Mutating a nanobody against a DUF3562 protein

The target is a DUF3562 domain-containing protein from Microbacteriaceae.

Target sequence: MTTEFDQEEVVRQVTDRLREKDPSASPAEVERIVKEEVTELSTKPVTDYVSVLSERAAKKRLKADSK

Starting nanobody, numbered sequentially along the chain: EVQLVESGGGLVQPGGSLRLSCAASGFTFSNNNMYWVRQAPGKGLEWVATIITDGSKTYYVDSVKGRFTISRDNAKKSLYLQMNSLRAEDTAVYYCARLKLVLDEGGVRNGNFAYRGQGTLVTVSS

The predicted pose of the binder on its target:
């Protein structure tokens, strides 16, 4: 199921998903990382957003910081 | 209601300059990357430039690098495109746009430029 949203709504929904999967993560840090990832993925919209796994990239950054 | 209103287009000779403006309303302008896209006669939409939410990073299609400058004023909810050294190939209707994104179980990807105004025509002709 695909659903189309504006940028700020996507940030909100991805943030909520990540916080549900990792309740110990800082809410502010999760949102900051998601916002950065979504902003960067949207910068060159012509071709390659197959790496549109900003949720996955945010997960990696969160795990790297949890130590 | 979301509105984007472009202005500043016109007829200009090759080598000339134009400055396009876009007035935005009905959404939180500062939370959205903004884009200029263009459509030449008989062609599809072409992405021209991107400016991120706070204006700190800009991106351009290769054919306009060094000639065009995108900027924004979040306090005025306005987007701009300074166009210098214009060429005949730049002839197009220029649109101020927001990008729709697609969110699915695999993540986020680009959708389309459905959020755009009526456009402003730029004609570069001797």
């Amino acid at each position: 199921m695909t659903t189309e949203f504006d940028q700020e709504e996507v940030v909100r929904q991805v943030t909520d998903r990540l916080r549900e999967k990792d309740p110990s993560a800082s809410p502010a840090e999760v949102e900051r990382i998601v916002k950065e990832e979504v902003t960067e993925l949207s910068t060159k919209p012509v071709t390659d957003y197959v790496s549109v796994l900003s949720e996955r990239a945010a997960k990696k950054r969160l795990k790297a910081d949890s130590k | 209601e979301v509105q984007l209103v472009e202005s500043g287009g016109g007829l200009v000779q090759p080598g000339g300059s134009l400055r396009l403006s876009c007035a935005a309303s009905g959404f939180t302008f500062s939370n959205n990357n903004m884009y200029w896209v263009r459509q030449a006669p008989g062609k599809g939409l072409e992405w021209v430039a991107t400016i991120i939410t706070d204006g700190s990073k800009t991106y351009y299609v290769d054919s306009v690098k060094g000639r065009f400058t995108i900027s924004r004023d979040n306090a005025k909810k306005s987007l701009y495109l300074q166009m210098n050294s214009l060429r005949a190939e730049d002839t197009a209707v220029y649109y101020c746009a927001r990008l729709k994104l697609v969110l699915d179980e695999g993540g986020v990807r680009n959708g389309n430029f459905a959020y755009r105004g009526q456009g402003t025509l730029v004609t570069v002709s001797s």

All structures and binding changes here are computed by a model that evaluates predicted interfaces, and none is measured.

Trial 1. The binder's CDR3 loop takes lysine in place of Leu103, isoleucine in place of Val108 and proline in place of Asn110. Predicted affinity decreases, so the starting design remains the current lead. Neither design can be placed reliably on the target, leaving no contacts to explain the difference.

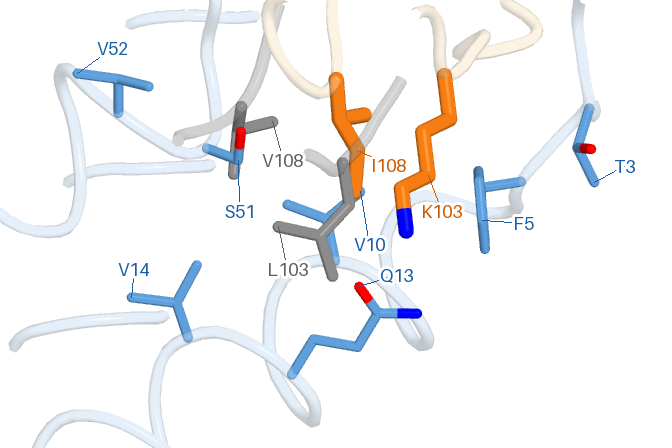
Isoleucine in place of Val108 and lysine in place of Leu103 near target Phe5, Val10 and Gln13, with old side chains gray, new ones orange and target residues blue. These views use one predicted model apiece and draw its polar contacts as dashes; the text goes by what most predictions agree on, which may be fewer bonds.

Trial 2. Glutamate in place of Leu99 and leucine in place of Arg109 make CDR3 more negatively charged. The variant comes out behind in the prediction and is dropped. Its position on the target is also uncertain, so the loss cannot be traced to an interaction.

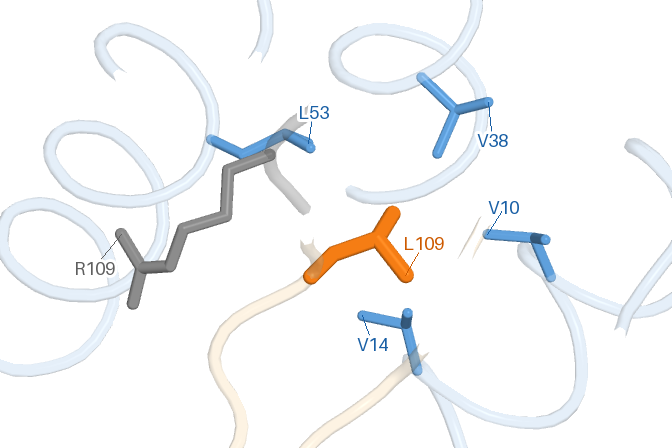
Leucine in place of Arg109 near target Val10, Val14, Val38 and Leu53, with the old binder laid onto the new pose.

Trial 3. The binder receives arginine in place of Lys57 in CDR2 and lysine in place of Val102 in CDR3. Predicted affinity increases, and this becomes the current lead. A defined binding arrangement now emerges: Arg57 forms a salt bridge with Glu40 on a target helix, and Lys102 rests against target Thr2. Positive side chains plausibly suit a site rich in acidic residues, but position 57 was already positive, and neither mutation is tested alone.

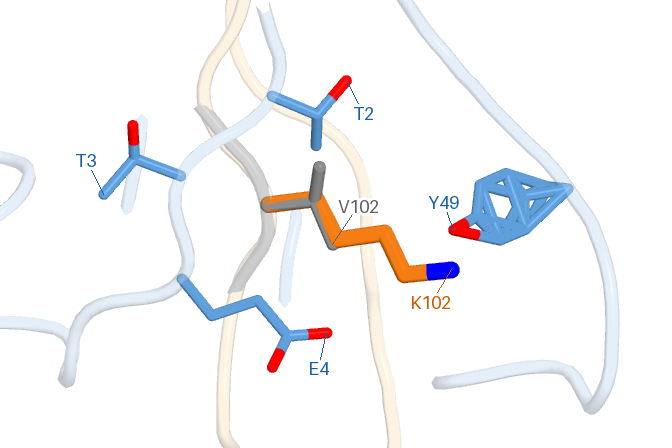
Lysine in place of Val102 beside target Thr2, Thr3, Glu4 and Tyr49.

Trial 4. CDR3 takes tryptophan in place of Leu101 and methionine in place of Gly107. The result is expected to be a weaker binder and is set aside. In the current lead, Leu101 pairs its backbone with that of target Phe5 and lies against target Gln7 and Val10, while Gly107 only grazes target Val52 and Glu55. The variant has no dependable placement, perhaps because one or both larger side chains cannot be accommodated.

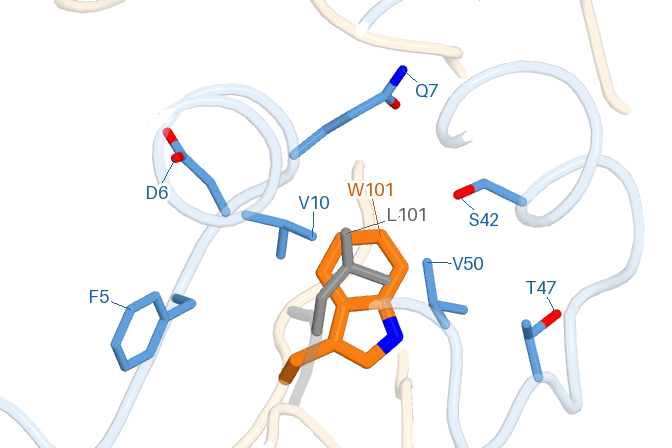
Tryptophan in place of Leu101 among target Phe5, Gln7, Val10 and Val50.

Trial 5. Asparagine in place of Arg98 accompanies tyrosine in place of Gly111, both in CDR3. The pair is predicted to be deleterious, and the current lead stands. Arg98 forms a salt bridge with target Asp6, whereas Gly111 makes no consistent contact. A short, neutral asparagine cannot supply that charge pairing, which may be why the variant no longer docks convincingly.

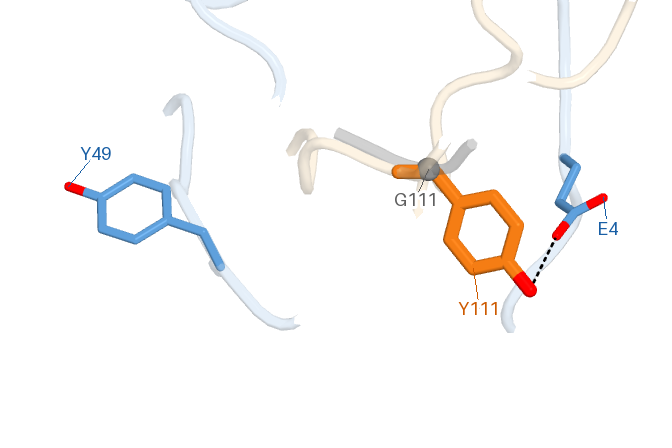
Tyrosine in place of Gly111, with target Glu4 and Tyr49.

Trial 6. CDR3 receives phenylalanine in place of Leu101, lysine in place of Leu103 and tryptophan in place of Tyr115. Predicted affinity increases greatly, and all three enter the current lead. Phe101 keeps the backbone hydrogen bond to target Phe5 and the packing against Gln7 and Val10, and now also contacts target Phe5, Asp6 and Val50. Trp115 covers target Glu4, Phe5 and Asp6, where tyrosine reached only Asp6. Lys103 preserves the backbone pairing with target Thr3 and the contact with Phe5, but gives up leucine's packing against Gln13 and Arg17. Elsewhere, binder Thr28 and Asn32 gain contacts with target Glu8 and Asp6, while binder Tyr35 and Trp47 leave target Pro45 and binder Thr50 loses its hydrogen bond to target Thr43. Broader aromatic coverage around the target's N-terminal strand is a likely reason for the gain, although the mutations' shares cannot be separated.

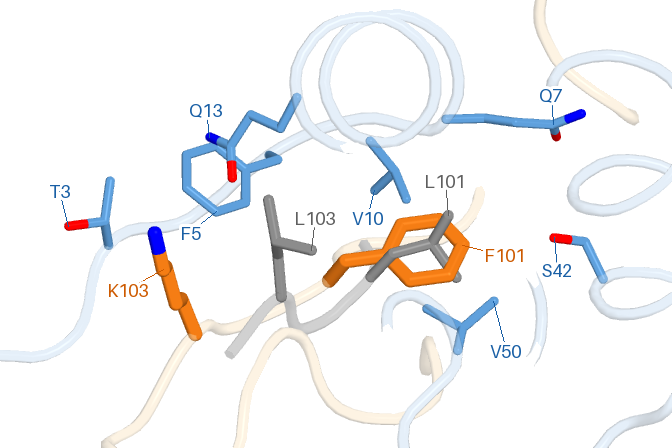
Phenylalanine in place of Leu101 and lysine in place of Leu103, with target Thr3, Phe5, Gln7, Val10 and Val50.

Trial 7. Valine in place of Lys102 is paired with leucine in place of Asn110. This design comes out far behind in the prediction and is discarded. In the current lead, Lys102 lies against target Glu4 and Asn110 against target Val46. Valine removes a positive charge beside an acidic residue and leucine removes a polar amide. Either could matter, but the new complex is too uncertain to tell.

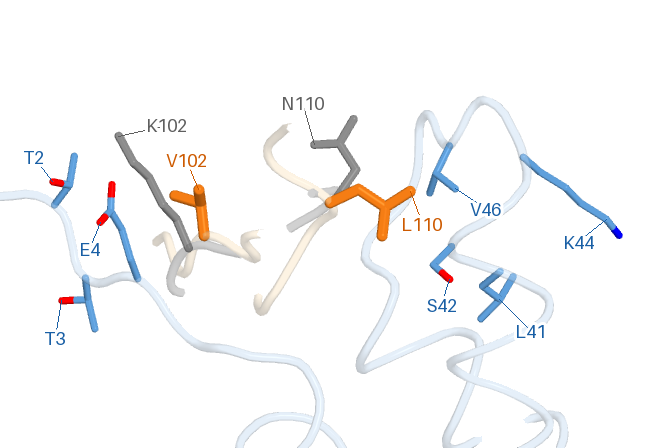
Leucine in place of Asn110 and valine in place of Lys102, with target Glu4, Ser42 and Val46.

Trial 8. The binder takes aspartate in place of Asn32 in CDR1, with histidine in place of Leu99 and alanine in place of Gly106 in CDR3. Predicted affinity decreases sharply, and none is kept. Asn32 hydrogen-bonds to target Asp6 and the backbone of Gln7, Leu99 leans on target Ser42, and Gly106 skims target Tyr49 and Val52. No trustworthy arrangement remains afterward. Repulsion between the new aspartate and target Asp6 is one plausible cause.

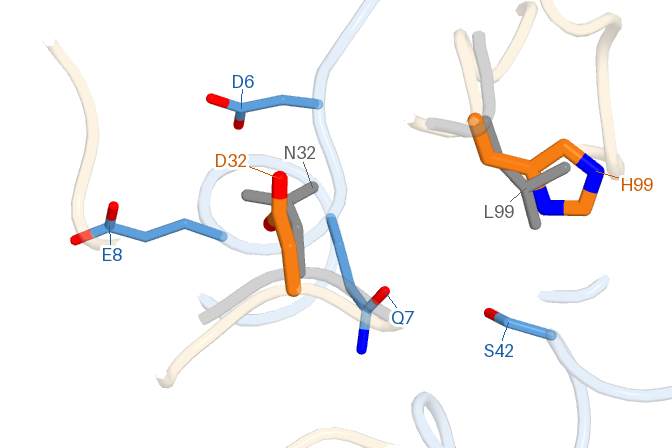
Aspartate in place of Asn32 and histidine in place of Leu99 near target Asp6, Gln7, Glu8 and Ser42.

Trial 9. Each binding loop changes, with isoleucine in place of Asn31, glutamine in place of Thr53 and threonine in place of Asn110. The set is predicted to be strongly deleterious and is left behind. Asn31 hydrogen-bonds to target Glu8, Thr53 brushes target Gln7 and Thr39, and Asn110 touches target Val46. An isoleucine side chain cannot donate that hydrogen bond, which may help explain why the variant finds no clear placement.

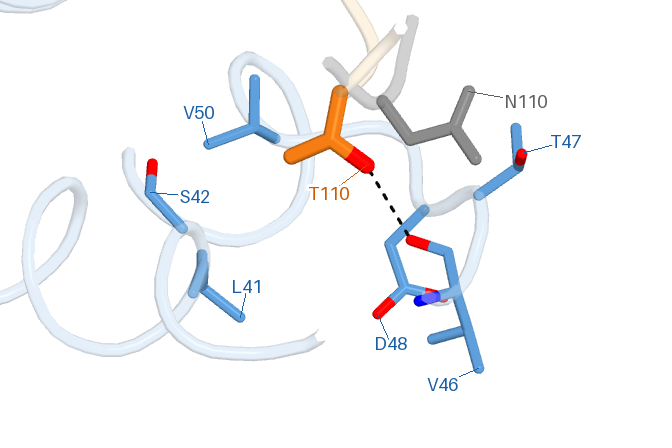
Threonine in place of Asn110 among target Leu41, Ser42, Val46 and Val50.

Trial 10. Tyrosine in place of Asn32 joins isoleucine in place of Lys103 and glutamate in place of Asp104. A much weaker binder is expected, so the current lead is unchanged. The replaced residues all make hydrogen bonds to the target: Asn32 to Asp6 and Gln7, Lys103 through its backbone to Thr3, and Asp104 to Tyr49. Such bonds depend on distance, so even lengthening aspartate to glutamate might disturb one, though the variant's geometry is too doubtful to confirm this.

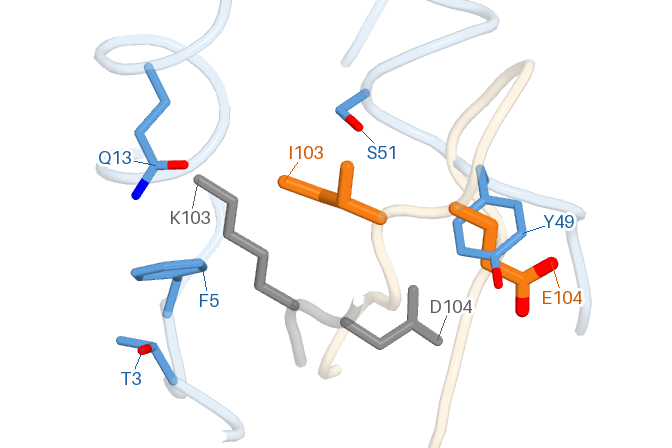
Isoleucine in place of Lys103 and glutamate in place of Asp104, laid onto the earlier design's pose beside target Thr3, Phe5, Gln13 and Tyr49.

Trial 11. The mutations are asparagine in place of Tyr59, serine in place of Lys102 and valine in place of Gly111. Predicted affinity decreases steeply, and they are dropped. Tyr59 in CDR2 rests on target Thr43 and Lys102 on target Glu4, so shorter side chains may forfeit those contacts. Gly111 has no lasting partner, but its flexibility could help shape CDR3. The variant yields no reliable complex to check these ideas against.

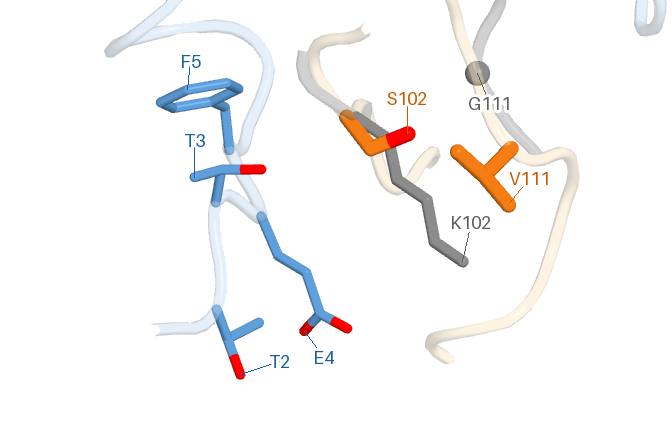
Serine in place of Lys102 and valine in place of Gly111, with target Thr2, Thr3, Glu4 and Phe5.

Trial 12. The binder receives serine in place of Thr28, tyrosine in place of Arg57 and asparagine in place of Asp104. It comes out far behind in the prediction and is not retained. Beforehand, Thr28 hydrogen-bonds to target Glu8, Arg57 pairs with target Glu40, and Asp104 hydrogen-bonds to target Tyr49. Afterward the placement is unresolved. Tyrosine cannot form the salt bridge, making position 57 a reasonable suspect, though the lost charge at 104 may also count.

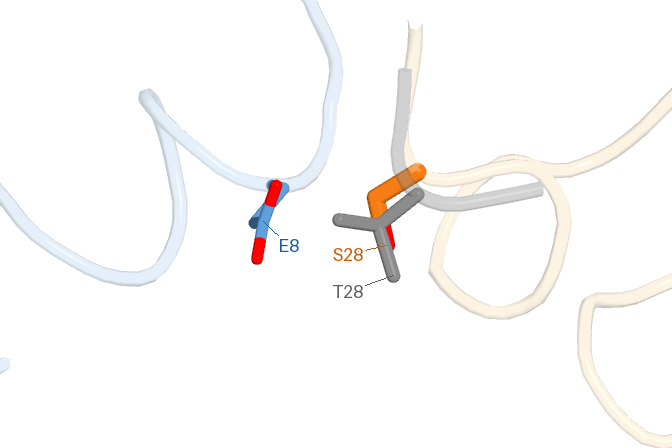
Serine in place of Thr28 beside target Glu8.

Trial 13. CDR3 takes leucine in place of Asn110, this time with glycine in place of Ala114. The combination is predicted to be highly deleterious, and the current lead stays. Leu110 keeps the contact with target Val46 and adds Ser42 and Val50, but binder Leu99 loses its packing against Ser42 and binder Val108 its packing against Val50. Leucine may therefore merely displace its neighbors. Position 114 has no consistent target contact in either form, although glycine could loosen the loop.

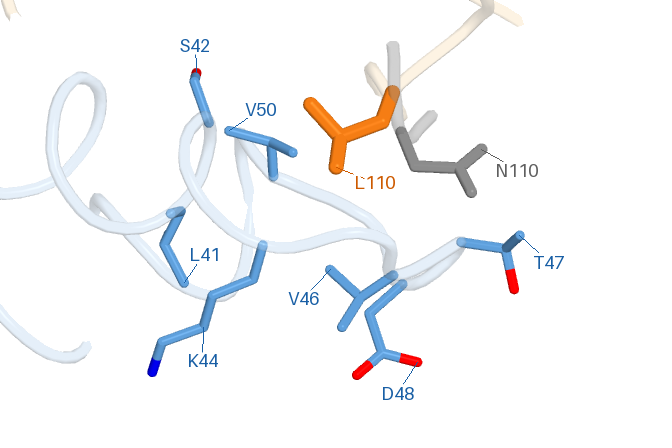
Leucine in place of Asn110 among target Ser42, Lys44, Val46 and Val50.

Trial 14. Serine in place of Thr28 is combined with lysine in place of Arg57 and isoleucine in place of Val108. This variant is expected to be a stronger binder and becomes the current lead. Ile108 retains valine's backbone hydrogen bonds to target Val50 and Ser51 and its packing against those residues and Phe5, while also reaching target Val10 and Gln13. Binder Lys103 gains a hydrogen bond to that same Gln13. Lys57 maintains the salt bridge with target Glu40, whereas Ser28 loses the hydrogen bond to target Glu8 and scarcely meets it. Fuller packing at 108 is the likeliest explanation, but it is not isolated.

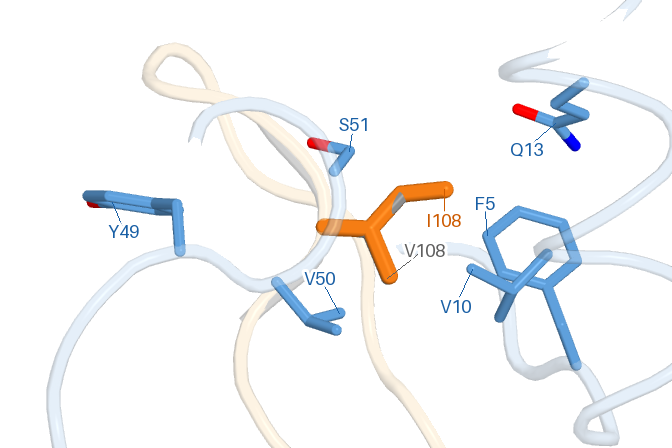
Isoleucine in place of Val108 among target Phe5, Val10, Gln13, Val50 and Ser51.

Trial 15. The binder takes threonine in place of Asn33, leucine in place of Gly107 and valine in place of Arg109. Predicted affinity decreases greatly, and none is carried forward. In CDR1, Thr33 still hydrogen-bonds to target Gln7 but trades a bond to the target's Thr39 backbone for one to Ser42. Leu107 settles against target Tyr49, which glycine only grazed, while Val109 largely gives up arginine's contact with that residue. Binder Asp104 also loses its hold on Tyr49, and binder Lys103 its bond to target Gln13. A new backbone bond between binder Asn110 and target Thr47 apparently does not compensate.

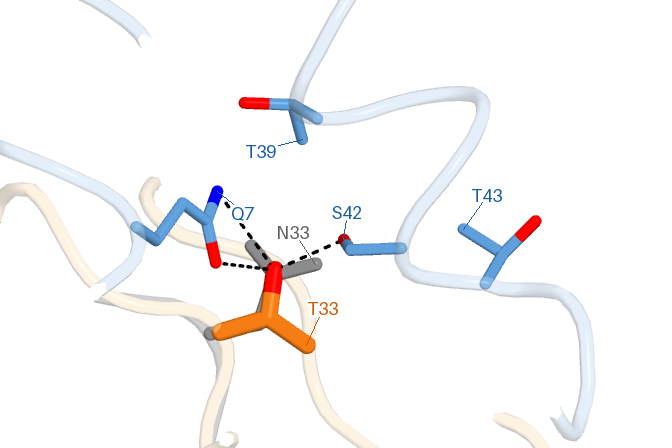
Threonine in place of Asn33, with target Gln7, Thr39, Ser42 and Thr43.

Trial 16. Tryptophan in place of Thr53 comes with arginine in place of Asn110. The design falls far behind in the prediction and is set aside. Trp53 gains packing against target Lys35, where threonine made only glancing contacts with target Gln7 and Thr39. In the current lead, Asn110 hydrogen-bonds to the backbones of target Lys44 and Val46 and lies against Val46, but arginine keeps only the Lys44 bond. Binder Ile108 also loses packing against target Gln13 and Val50, and binder Lys103 its bond to Gln13, suggesting that CDR3 is seated less well.

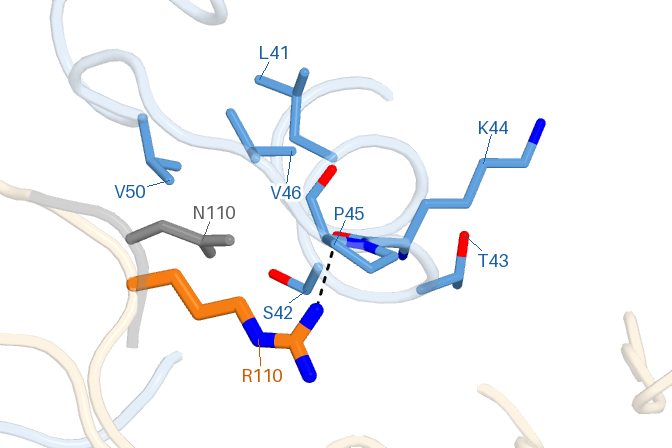
Arginine in place of Asn110 beside target Lys44, Pro45, Val46 and Val50.

The best design overall comes from trial 14 and is predicted to bind far more strongly than the start, with moderate confidence in its modelled interface. It carries Ser28, Phe101, Lys102, Lys103, Ile108 and Trp115, and position 57 has returned to its original lysine.

Final sequence: EVQLVESGGGLVQPGGSLRLSCAASGFSFSNNNMYWVRQAPGKGLEWVATIITDGSKTYYVDSVKGRFTISRDNAKKSLYLQMNSLRAEDTAVYYCARLKFKKDEGGIRNGNFAWRGQGTLVTVSS

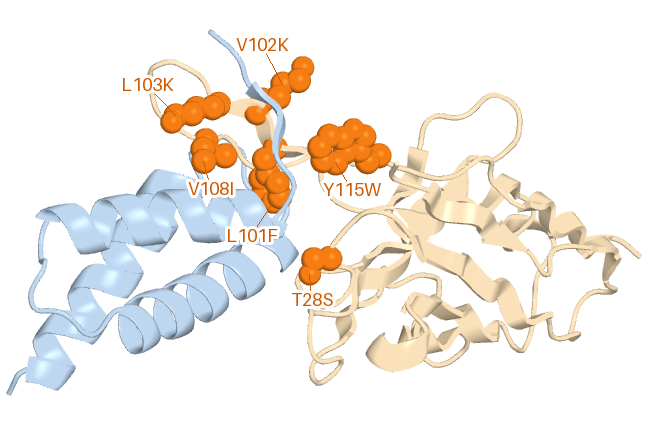
The whole final complex, with the target pale blue, the binder pale orange and side chains that differ from the start as orange spheres.

The predictions favor a binder whose CDR3 pairs backbone to backbone with the target, through positions 101 and 103 along the target's Thr3 to Phe5 strand and position 108 at target Val50 and Ser51. Around these bonds they favor closely fitting hydrophobic side chains: phenylalanine at 101, isoleucine at 108 and tryptophan at 115, all touching target Phe5.

They also favor positive side chains opposite the target's acids, with binder Lys57 at Glu40, Arg98 at Asp6 and Lys100 at Glu4, and lysine retained nearby at 102. Short polar side chains supply many of the other hydrogen bonds: binder Asn31, Asn32 and Asn33 against target Asp6 to Glu8, Asp104 against target Tyr49, and Asn110 against the target's Lys44 to Val46 loop.

The predictions disfavor designs that remove the charge at binder position 57, 98 or 102, replace those short polar residues or Leu99, or enlarge the CDR3 glycines. A new contact gained while neighboring ones are lost is no assurance of higher predicted affinity. Because every trial combines mutations, these preferences for single positions remain inferences.